Interviewer: Which surface does this nanobody cover? Its target is an HTH dtxR-type domain-containing protein from the Terrabacteria group.

The target sequence is: MEMEKKLTESIEDYIETIYLDFSQDNRGVRITDLAQAMGVSKASANDAVKKLKSLGYVEHERYGQIYLTDSGEAMGIKIYEKHCIITKFLNQVLDVSPKVAENDACCIEHIISDETFEKMKAYLKDNE

The starting nanobody is: EVQLVESGGGLVKPGGSLRLSCAASGFTVFTNLMAWFRQAPGKEREFVSAIGLRDITYYARSVKGRFTISRDNAKNSLYLQMNSLRAEDTAVYYCAAGDPPSISSSVSAFDYWGQGTLVTVSS

The predicted pose of the binder on its target:
Amino acid sequence: MEMEKKLTESIEDYIETIYLDFSQDNRGVRITDLAQAMGVSKASANDAVKKLKSLGYVEHERYGQIYLTDSGEAMGIKIYEKHCIITKFLNQVLDVSPKVAENDACCIEHIISDETFEKMKAYLKDNE
Amino acid sequence: EVQLVESGGGLVKPGGSLRLSCAASGFTVFTNLMAWFRQAPGKEREFVSAIGLRDITYYARSVKGRFTISRDNAKNSLYLQMNSLRAEDTAVYYCAAGDPPSISSSVSAFDYWGQGTLVTVSS
Repeated sequence: MEMEKKLTESIEDYIETIYLDFSQDNRGVRITDLAQAMGVSKASANDAVKKLKSLGYVEHERYGQIYLTDSGEAMGIKIYEKHCIITKFLNQVLDVSPKVAENDACCIEHIISDETFEKMKAYLKDNE
Repeated sequence: EVQLVESGGGLVKPGGSLRLSCAASGFTVFTNLMAWFRQAPGKEREFVSAIGLRDITYYARSVKGRFTISRDNAKNSLYLQMNSLRAEDTAVYYCAAGDPPSISSSVSAFDYWGQGTLVTVSS
């Protein structure tokens, strides 16, 4: 279980990173830039990309650029939304400092249930 | 109520630098998508730069390498450092804020706008 959660968290972090970089100007992500953003070796980034491709979340192009599939993009959108809402809740409702709120949100976003997340969203809306 | 107030515009010679500021109230810069747009006379408002959560930054091709967006969460303020200014950078510069899940360079993605600050680049 702990190893599966670790892999799932890593995969989601890769998807989110690709999503945020890709959405800026609709360009593919180079493996070297992905490795740098993730703080890992090029070899580790390559292994993760192979896993993402086997899961149907990314595609490769000729020059080593990586693109999200439709399902990869949908997941990237969901993960980033969770990050934003959780960060906002921690910072604005619980008065958690920006740095701590970002760090905690990065972890929570991978494990939070849909029910808990939707209640956090509703709370923020009701307490505008 | 949400307010965005730009400052720091002015007259500058080509090759010069300016730093724009945007003070936000009623709205948290840290937790939202923040952007700079600009509008030259007779032209449509165009995207310049954006910054979101995780300090992800995005730049229009025409300003990349010359302009730097940043924010100060303690002052609830957004900044644009503009270097190597050119005549074509002359415009009214606007601070804008949008929904954090959105990552877009489109005007329609931004719900709140400042009044603008004029930057003139001239000999």

Designer: It covers a mostly helical surface, formed by target residues from about E16 to Q24 and from Y80 to E102. Numbering is sequential along each chain and follows no antibody scheme. Every structure and binding effect we discuss is predicted by computation, with none measured.

Interviewer: Each variant is compared with the baseline, the best design up to that point. What does R54H/Y58H in the binder's CDR2 do?

Designer: It ranks lower than the start. Binder R54 forms a salt bridge with target E16, rests against H83 and has a backbone hydrogen bond to E102, while binder Y58 lies against target Q24. The variant has no reliable placement on the target, and the effects of its replacements cannot be separated.

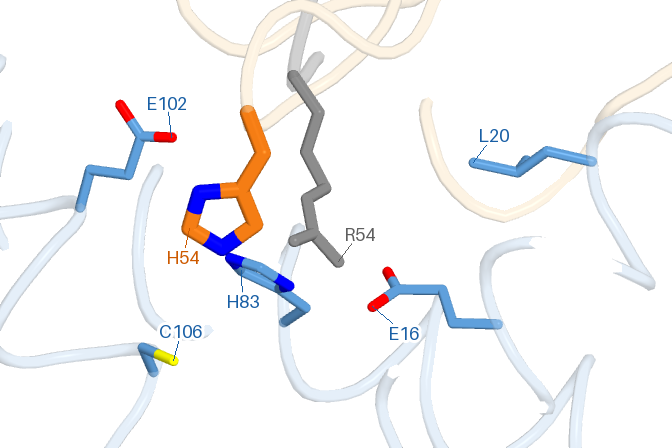
R54H is shown near target E16, H83 and E102, with the old side chain gray, the new one orange and target residues blue. The close-ups each come from a single predicted structure, whose polar contacts are dashed; a bond that most other predictions lack is treated as absent in the text.

Interviewer: What about F30L, in CDR1?

Designer: Predicted binding is weaker. The ring of binder F30 sits against target T87, N91, P98 and E102. Leucine is also hydrophobic but may be too small to span that patch, though its own contacts are uncertain.

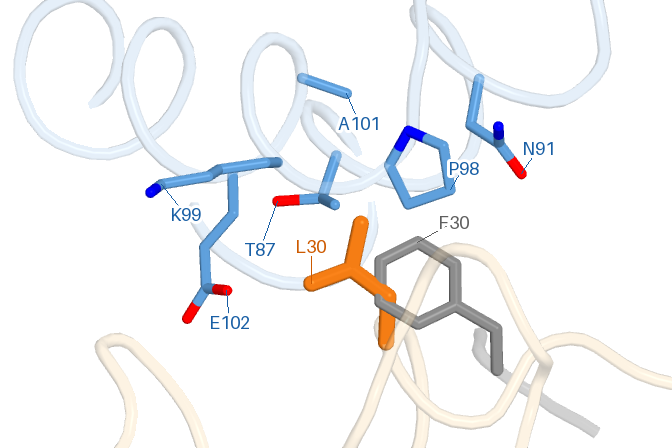
F30L is shown with target T87, N91, P98 and E102.

Interviewer: And F30I/I103L, which changes CDR1 and CDR3 together?

Designer: The calculation disfavors it. Besides removing the ring, it shifts the branch point of binder I103, which touches target Y19, L20 and Y80. No dependable complex emerges, so either change of shape could be responsible.

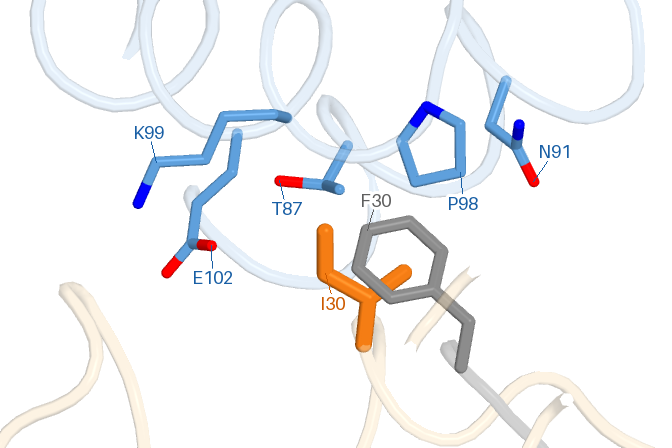
F30I appears beside target T87, N91, P98 and E102.

Interviewer: How does T31N in CDR1 fare?

Designer: Its predicted effect is negative. Binder T31 leans on target K88 and hydrogen-bonds to Q92. Asparagine can form hydrogen bonds too, but with a different reach, and the model is too uncertain to show where they would go.

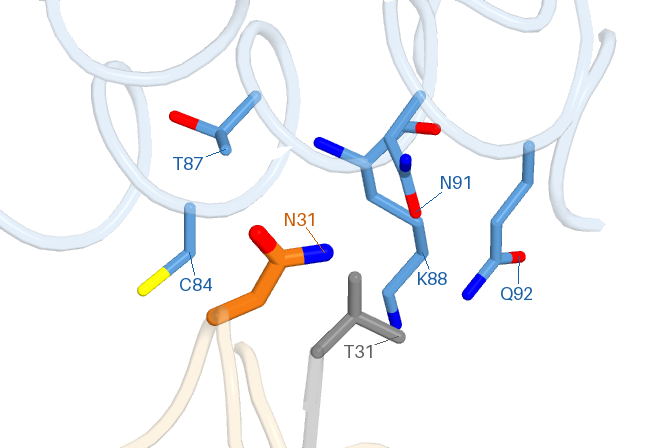
T31N is drawn with target K88, N91 and Q92.

Interviewer: What happens with F30R?

Designer: It is predicted to bind more weakly, so the start remains the baseline. A flexible, charged chain is probably a poor substitute for a ring against target T87 and P98. Target E102 is nearby, but there is no trustworthy structure to support a salt bridge.

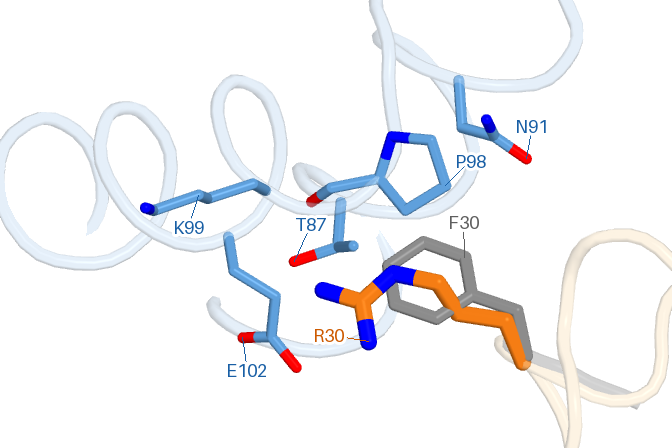
F30R is laid onto the earlier design's pose, near target T87, P98 and E102.

Interviewer: What does P101T do in CDR3?

Designer: Predicted binding is much stronger, and this becomes the baseline. The binder's proline touches target E81, and threonine keeps that contact while also reaching I85. Elsewhere, binder L53 gains contact with target E102. Threonine's methyl group may suit the hydrophobic I85, and removing proline's backbone constraint may help the loop settle against the helix.

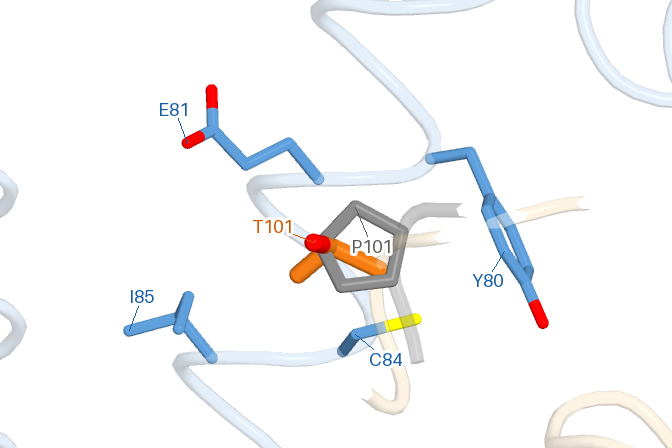
P101T is shown with target Y80, E81, C84 and I85.

Interviewer: With T101 in the binder, how does F30L compare?

Designer: It ranks far below the new baseline. The phenylalanine there still covers target T87, N91, P98 and E102, whereas the leucine variant cannot be placed with confidence. The CDR3 replacement apparently does not make the ring dispensable.

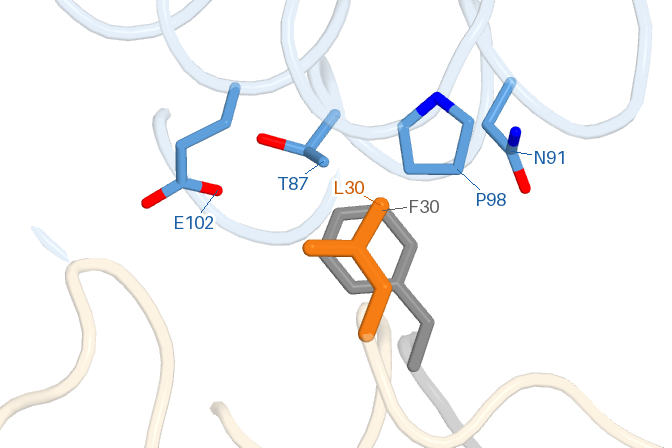
F30L appears among target T87, N91, P98 and E102.

Interviewer: What about T31E/Y58S?

Designer: That pair is strongly disfavored. In the baseline, binder T31 touches target K88 and N91 and hydrogen-bonds to Q92, while binder Y58 meets target Q24. Glutamate may be too long for its site, or serine too short, but the variant's arrangement is unresolved.

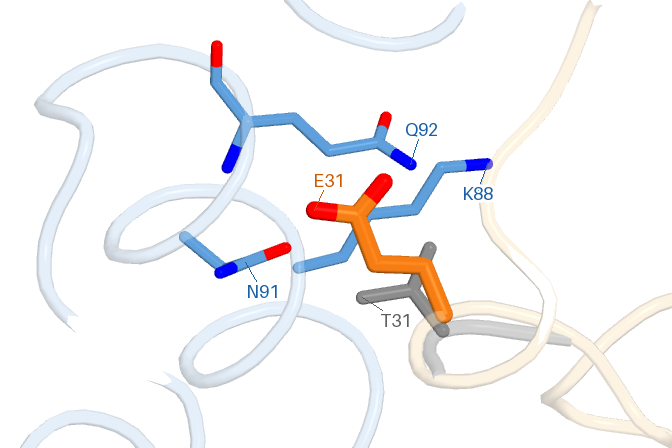
T31E is laid onto the earlier design's pose, beside target K88, N91 and Q92.

Interviewer: And T31N on this baseline?

Designer: Predicted binding is much weaker. Asparagine stays against target K88, but its hydrogen bond goes to N91 instead of Q92. Binder L53 gains contact with target H83, while binder R54 loses its packing against target E16. I infer that threonine's short, branched shape positions its hydrogen bond in a way asparagine cannot copy.

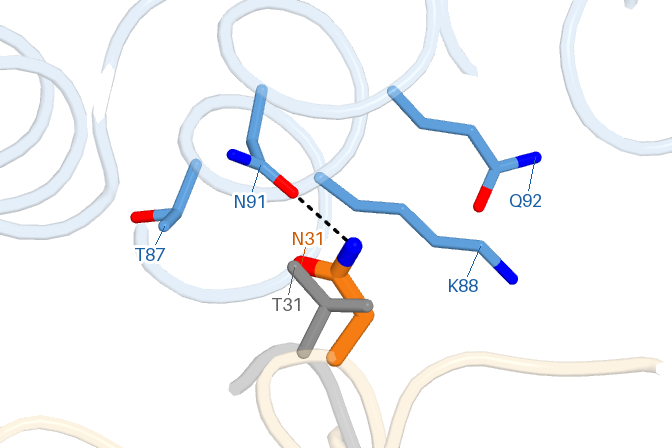
T31N is shown near target T87, K88, N91 and Q92.

Interviewer: How does F30R/G52Y do?

Designer: It ranks far lower, with no credible bound arrangement. Binder G52, in CDR2, only grazes target Y80, and tyrosine adds considerable bulk there. Crowding is plausible, but the binder also loses its F30 ring, so the tyrosine cannot be singled out.

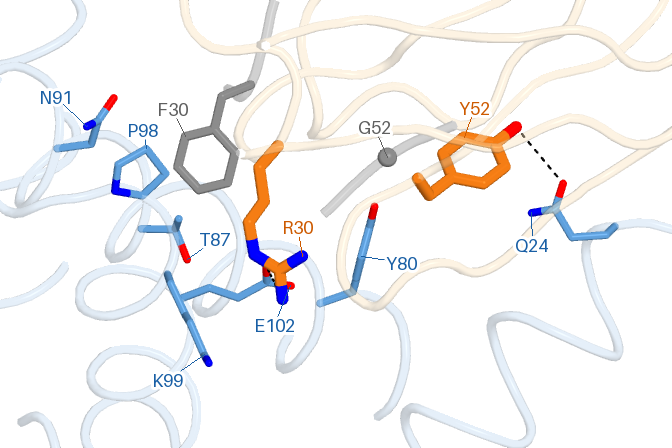
F30R/G52Y is drawn with target Y80, T87, N91, P98 and E102.

Interviewer: What does Y58K do?

Designer: It is predicted to bind more tightly and joins P101T in the baseline. The binder's tyrosine lies against target Q24, whereas lysine just brushes S23. Those contacts do not explain the gain. A positive charge might suit this acidic target, but no salt bridge from the lysine appears.

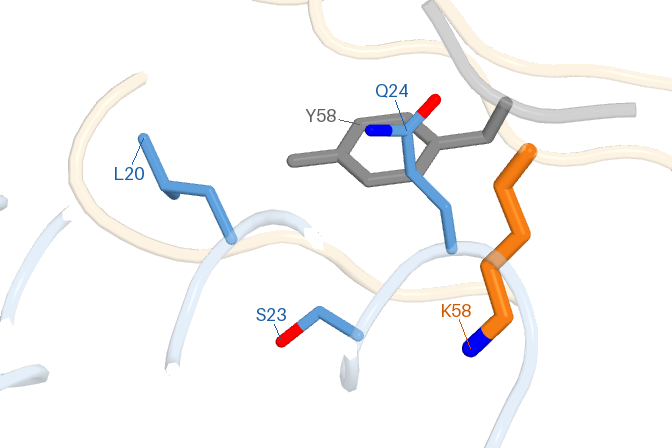
Y58K is shown beside target L20, S23 and Q24.

Interviewer: What about the neighboring CDR2 replacements L53R/R54Y?

Designer: The predicted effect is strongly negative. Binder L53 nestles against target C84, T87 and E102, with a backbone hydrogen bond to Y80. Binder R54 pairs with target E16 and lies along L20 and H83. The variant puts a charge in leucine's place and removes the partner for E16. Either could hurt, and the new contacts cannot be assigned.

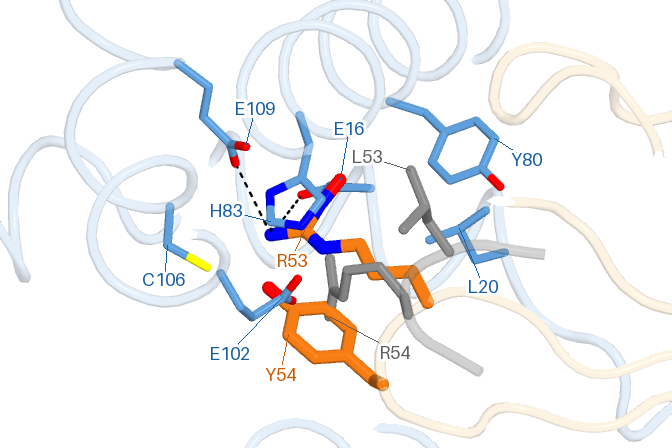
L53R/R54Y appears with target E16, L20, Y80, H83 and E102.

Interviewer: How does F30H compare?

Designer: It ranks lower. Histidine makes only a glancing contact with target P98, where phenylalanine also covers T87, N91 and E102. Binder T31 loses its hydrogen bond to target Q92, and binder L53 trades target E102 for H83. Binder T28 gains packing and a hydrogen bond with target N91, apparently too little to make up for a smaller, more polar ring.

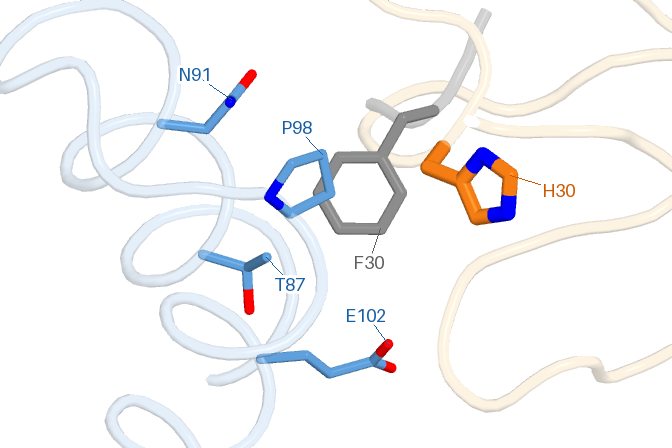
F30H is shown against target T87, N91, P98 and E102.

Interviewer: And R54H by itself?

Designer: It is predicted to bind much more weakly. Histidine keeps the contact with target H83 and the backbone hydrogen bond to E102, and even adds a hydrogen bond to H83. However, the salt bridge to target E16 and the contact with L20 are gone, which suggests that arginine's charge and reach matter more.

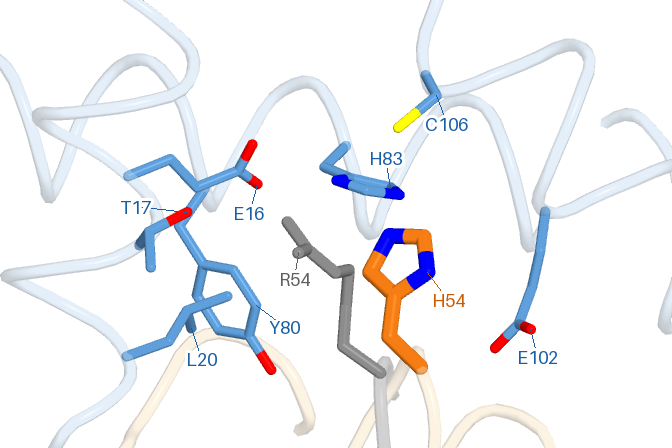
R54H is drawn near target E16, L20, H83 and E102.

Interviewer: What happens with L53I/T101N?

Designer: The calculation strongly disfavors it and finds no convincing placement. Isoleucine branches closer to the backbone than binder L53, which may spoil the fit against target C84 and T87. Asparagine lacks the methyl group of binder T101 and may suit target I85 less well. Neither replacement is isolated here.

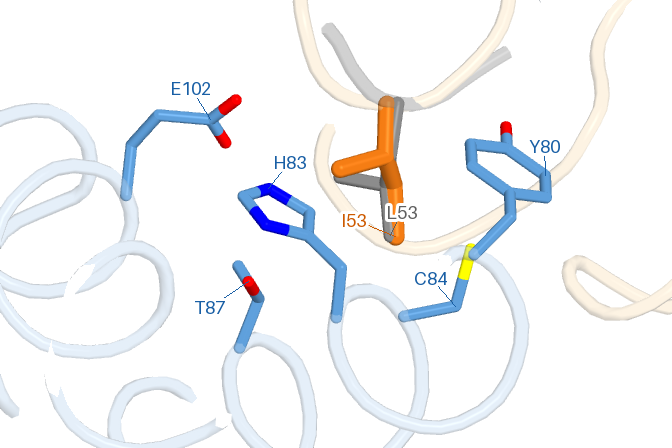
L53I is shown with target Y80, H83, C84, T87 and E102.

Interviewer: How about G52S/T101A?

Designer: Predicted binding is far weaker. The serine gains a hydrogen bond to target Y80, while the alanine touches target E81 and C84 but misses I85. Binder L53 loses its backbone hydrogen bond to target Y80, binder F30 loses target E102, and binder R54 loses target L20. A new hydrogen bond can thus come with losses across the interface, though either replacement might cause them.

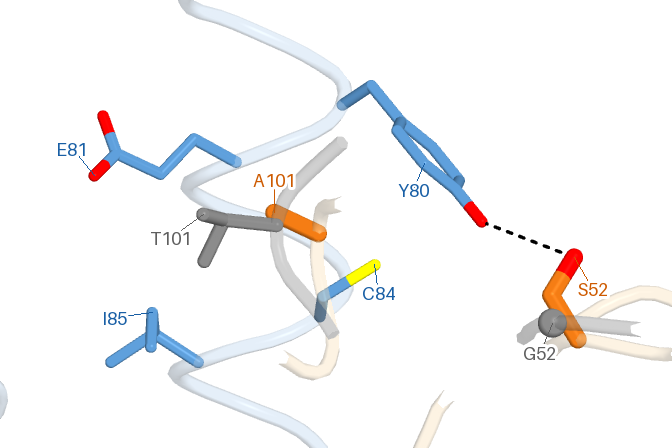
G52S/T101A appears beside target Y80, E81, C84 and I85.

Interviewer: What does R54D do?

Designer: It ranks much lower. Aspartate hydrogen-bonds to target H83 and keeps the backbone bond to E102, but it loses the E16 salt bridge and presses a negative charge against E102. Binder L53 also loses its bond to target Y80 and its contact with E102, and binder I56 leaves target L20. As with histidine, the missing salt bridge is a likely cause, here compounded by repulsion.

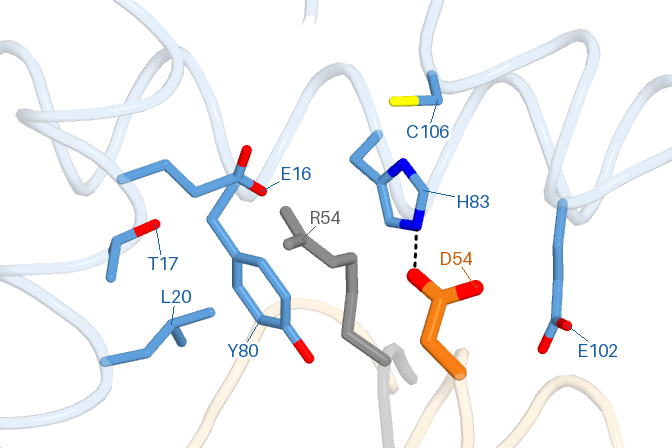
R54D is shown among target E16, L20, H83 and E102.

Interviewer: And I56Y/P100I, in CDR2 and CDR3?

Designer: The predicted effect is positive, and both replacements are kept. Binder I56 touches target L20 and Q24, and tyrosine retains only L20. Binder P100 merely skims target Y80 and C84, whereas isoleucine sits firmly against C84. Binder T31 also gains packing with target Q92, and binder L53 with target H83. Fuller hydrophobic contact at C84 may help, but the credit belongs to the pair.

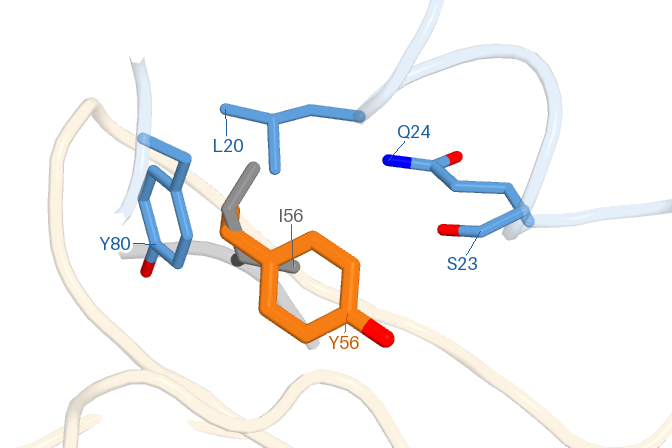
I56Y is drawn with target L20, S23, Q24 and Y80.

Interviewer: Which design ranks highest overall?

Designer: The one carrying I56Y/Y58K/P100I/T101, with the threonine supplied by P101T. It ranks far above the start, and its interface is predicted with confidence.

Its sequence is: EVQLVESGGGLVKPGGSLRLSCAASGFTVFTNLMAWFRQAPGKEREFVSAIGLRDYTKYARSVKGRFTISRDNAKNSLYLQMNSLRAEDTAVYYCAAGDITSISSSVSAFDYWGQGTLVTVSS

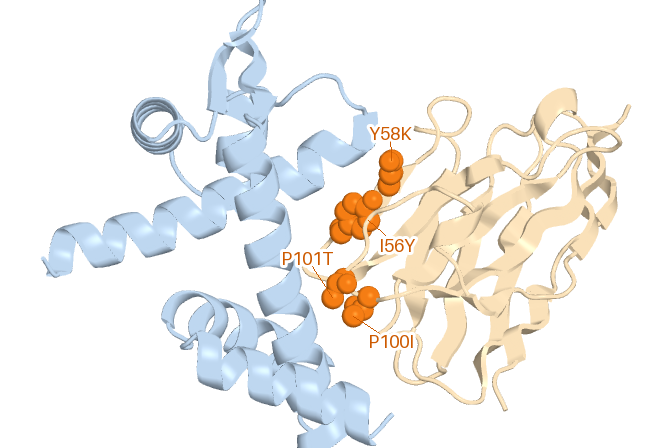
The whole final complex shows the target in pale blue and the binder in pale orange, with side chains that differ from the start as orange spheres.

Interviewer: So what does this target want from a binder?

Designer: The predictions favor phenylalanine at binder position 30, spread over target T87, N91, P98 and E102, and threonine at 31, hydrogen-bonded to target Q92. At binder position 54 they favor arginine, long and positive enough to pair with target E16. Binder L53 and I103 supply hydrophobic contact around target C84 and Y80 respectively, although both are replaced only in combination with other positions.

The largest predicted gain comes from threonine at binder position 101, against target E81 and I85. Lysine is favored over tyrosine at 58, and in the final model it hydrogen-bonds to the backbone of target S23. Binder Y56 and I100 are favored together, against target L20 and C84.

The predictions argue against smaller or charged substitutes for binder F30, asparagine at 31, and histidine or aspartate at 54. Larger side chains at binder G52 also warrant caution, though that evidence comes only from paired replacements. On this surface, variants that gain a hydrogen bond while giving up the ring's packing or the salt bridge consistently rank lower.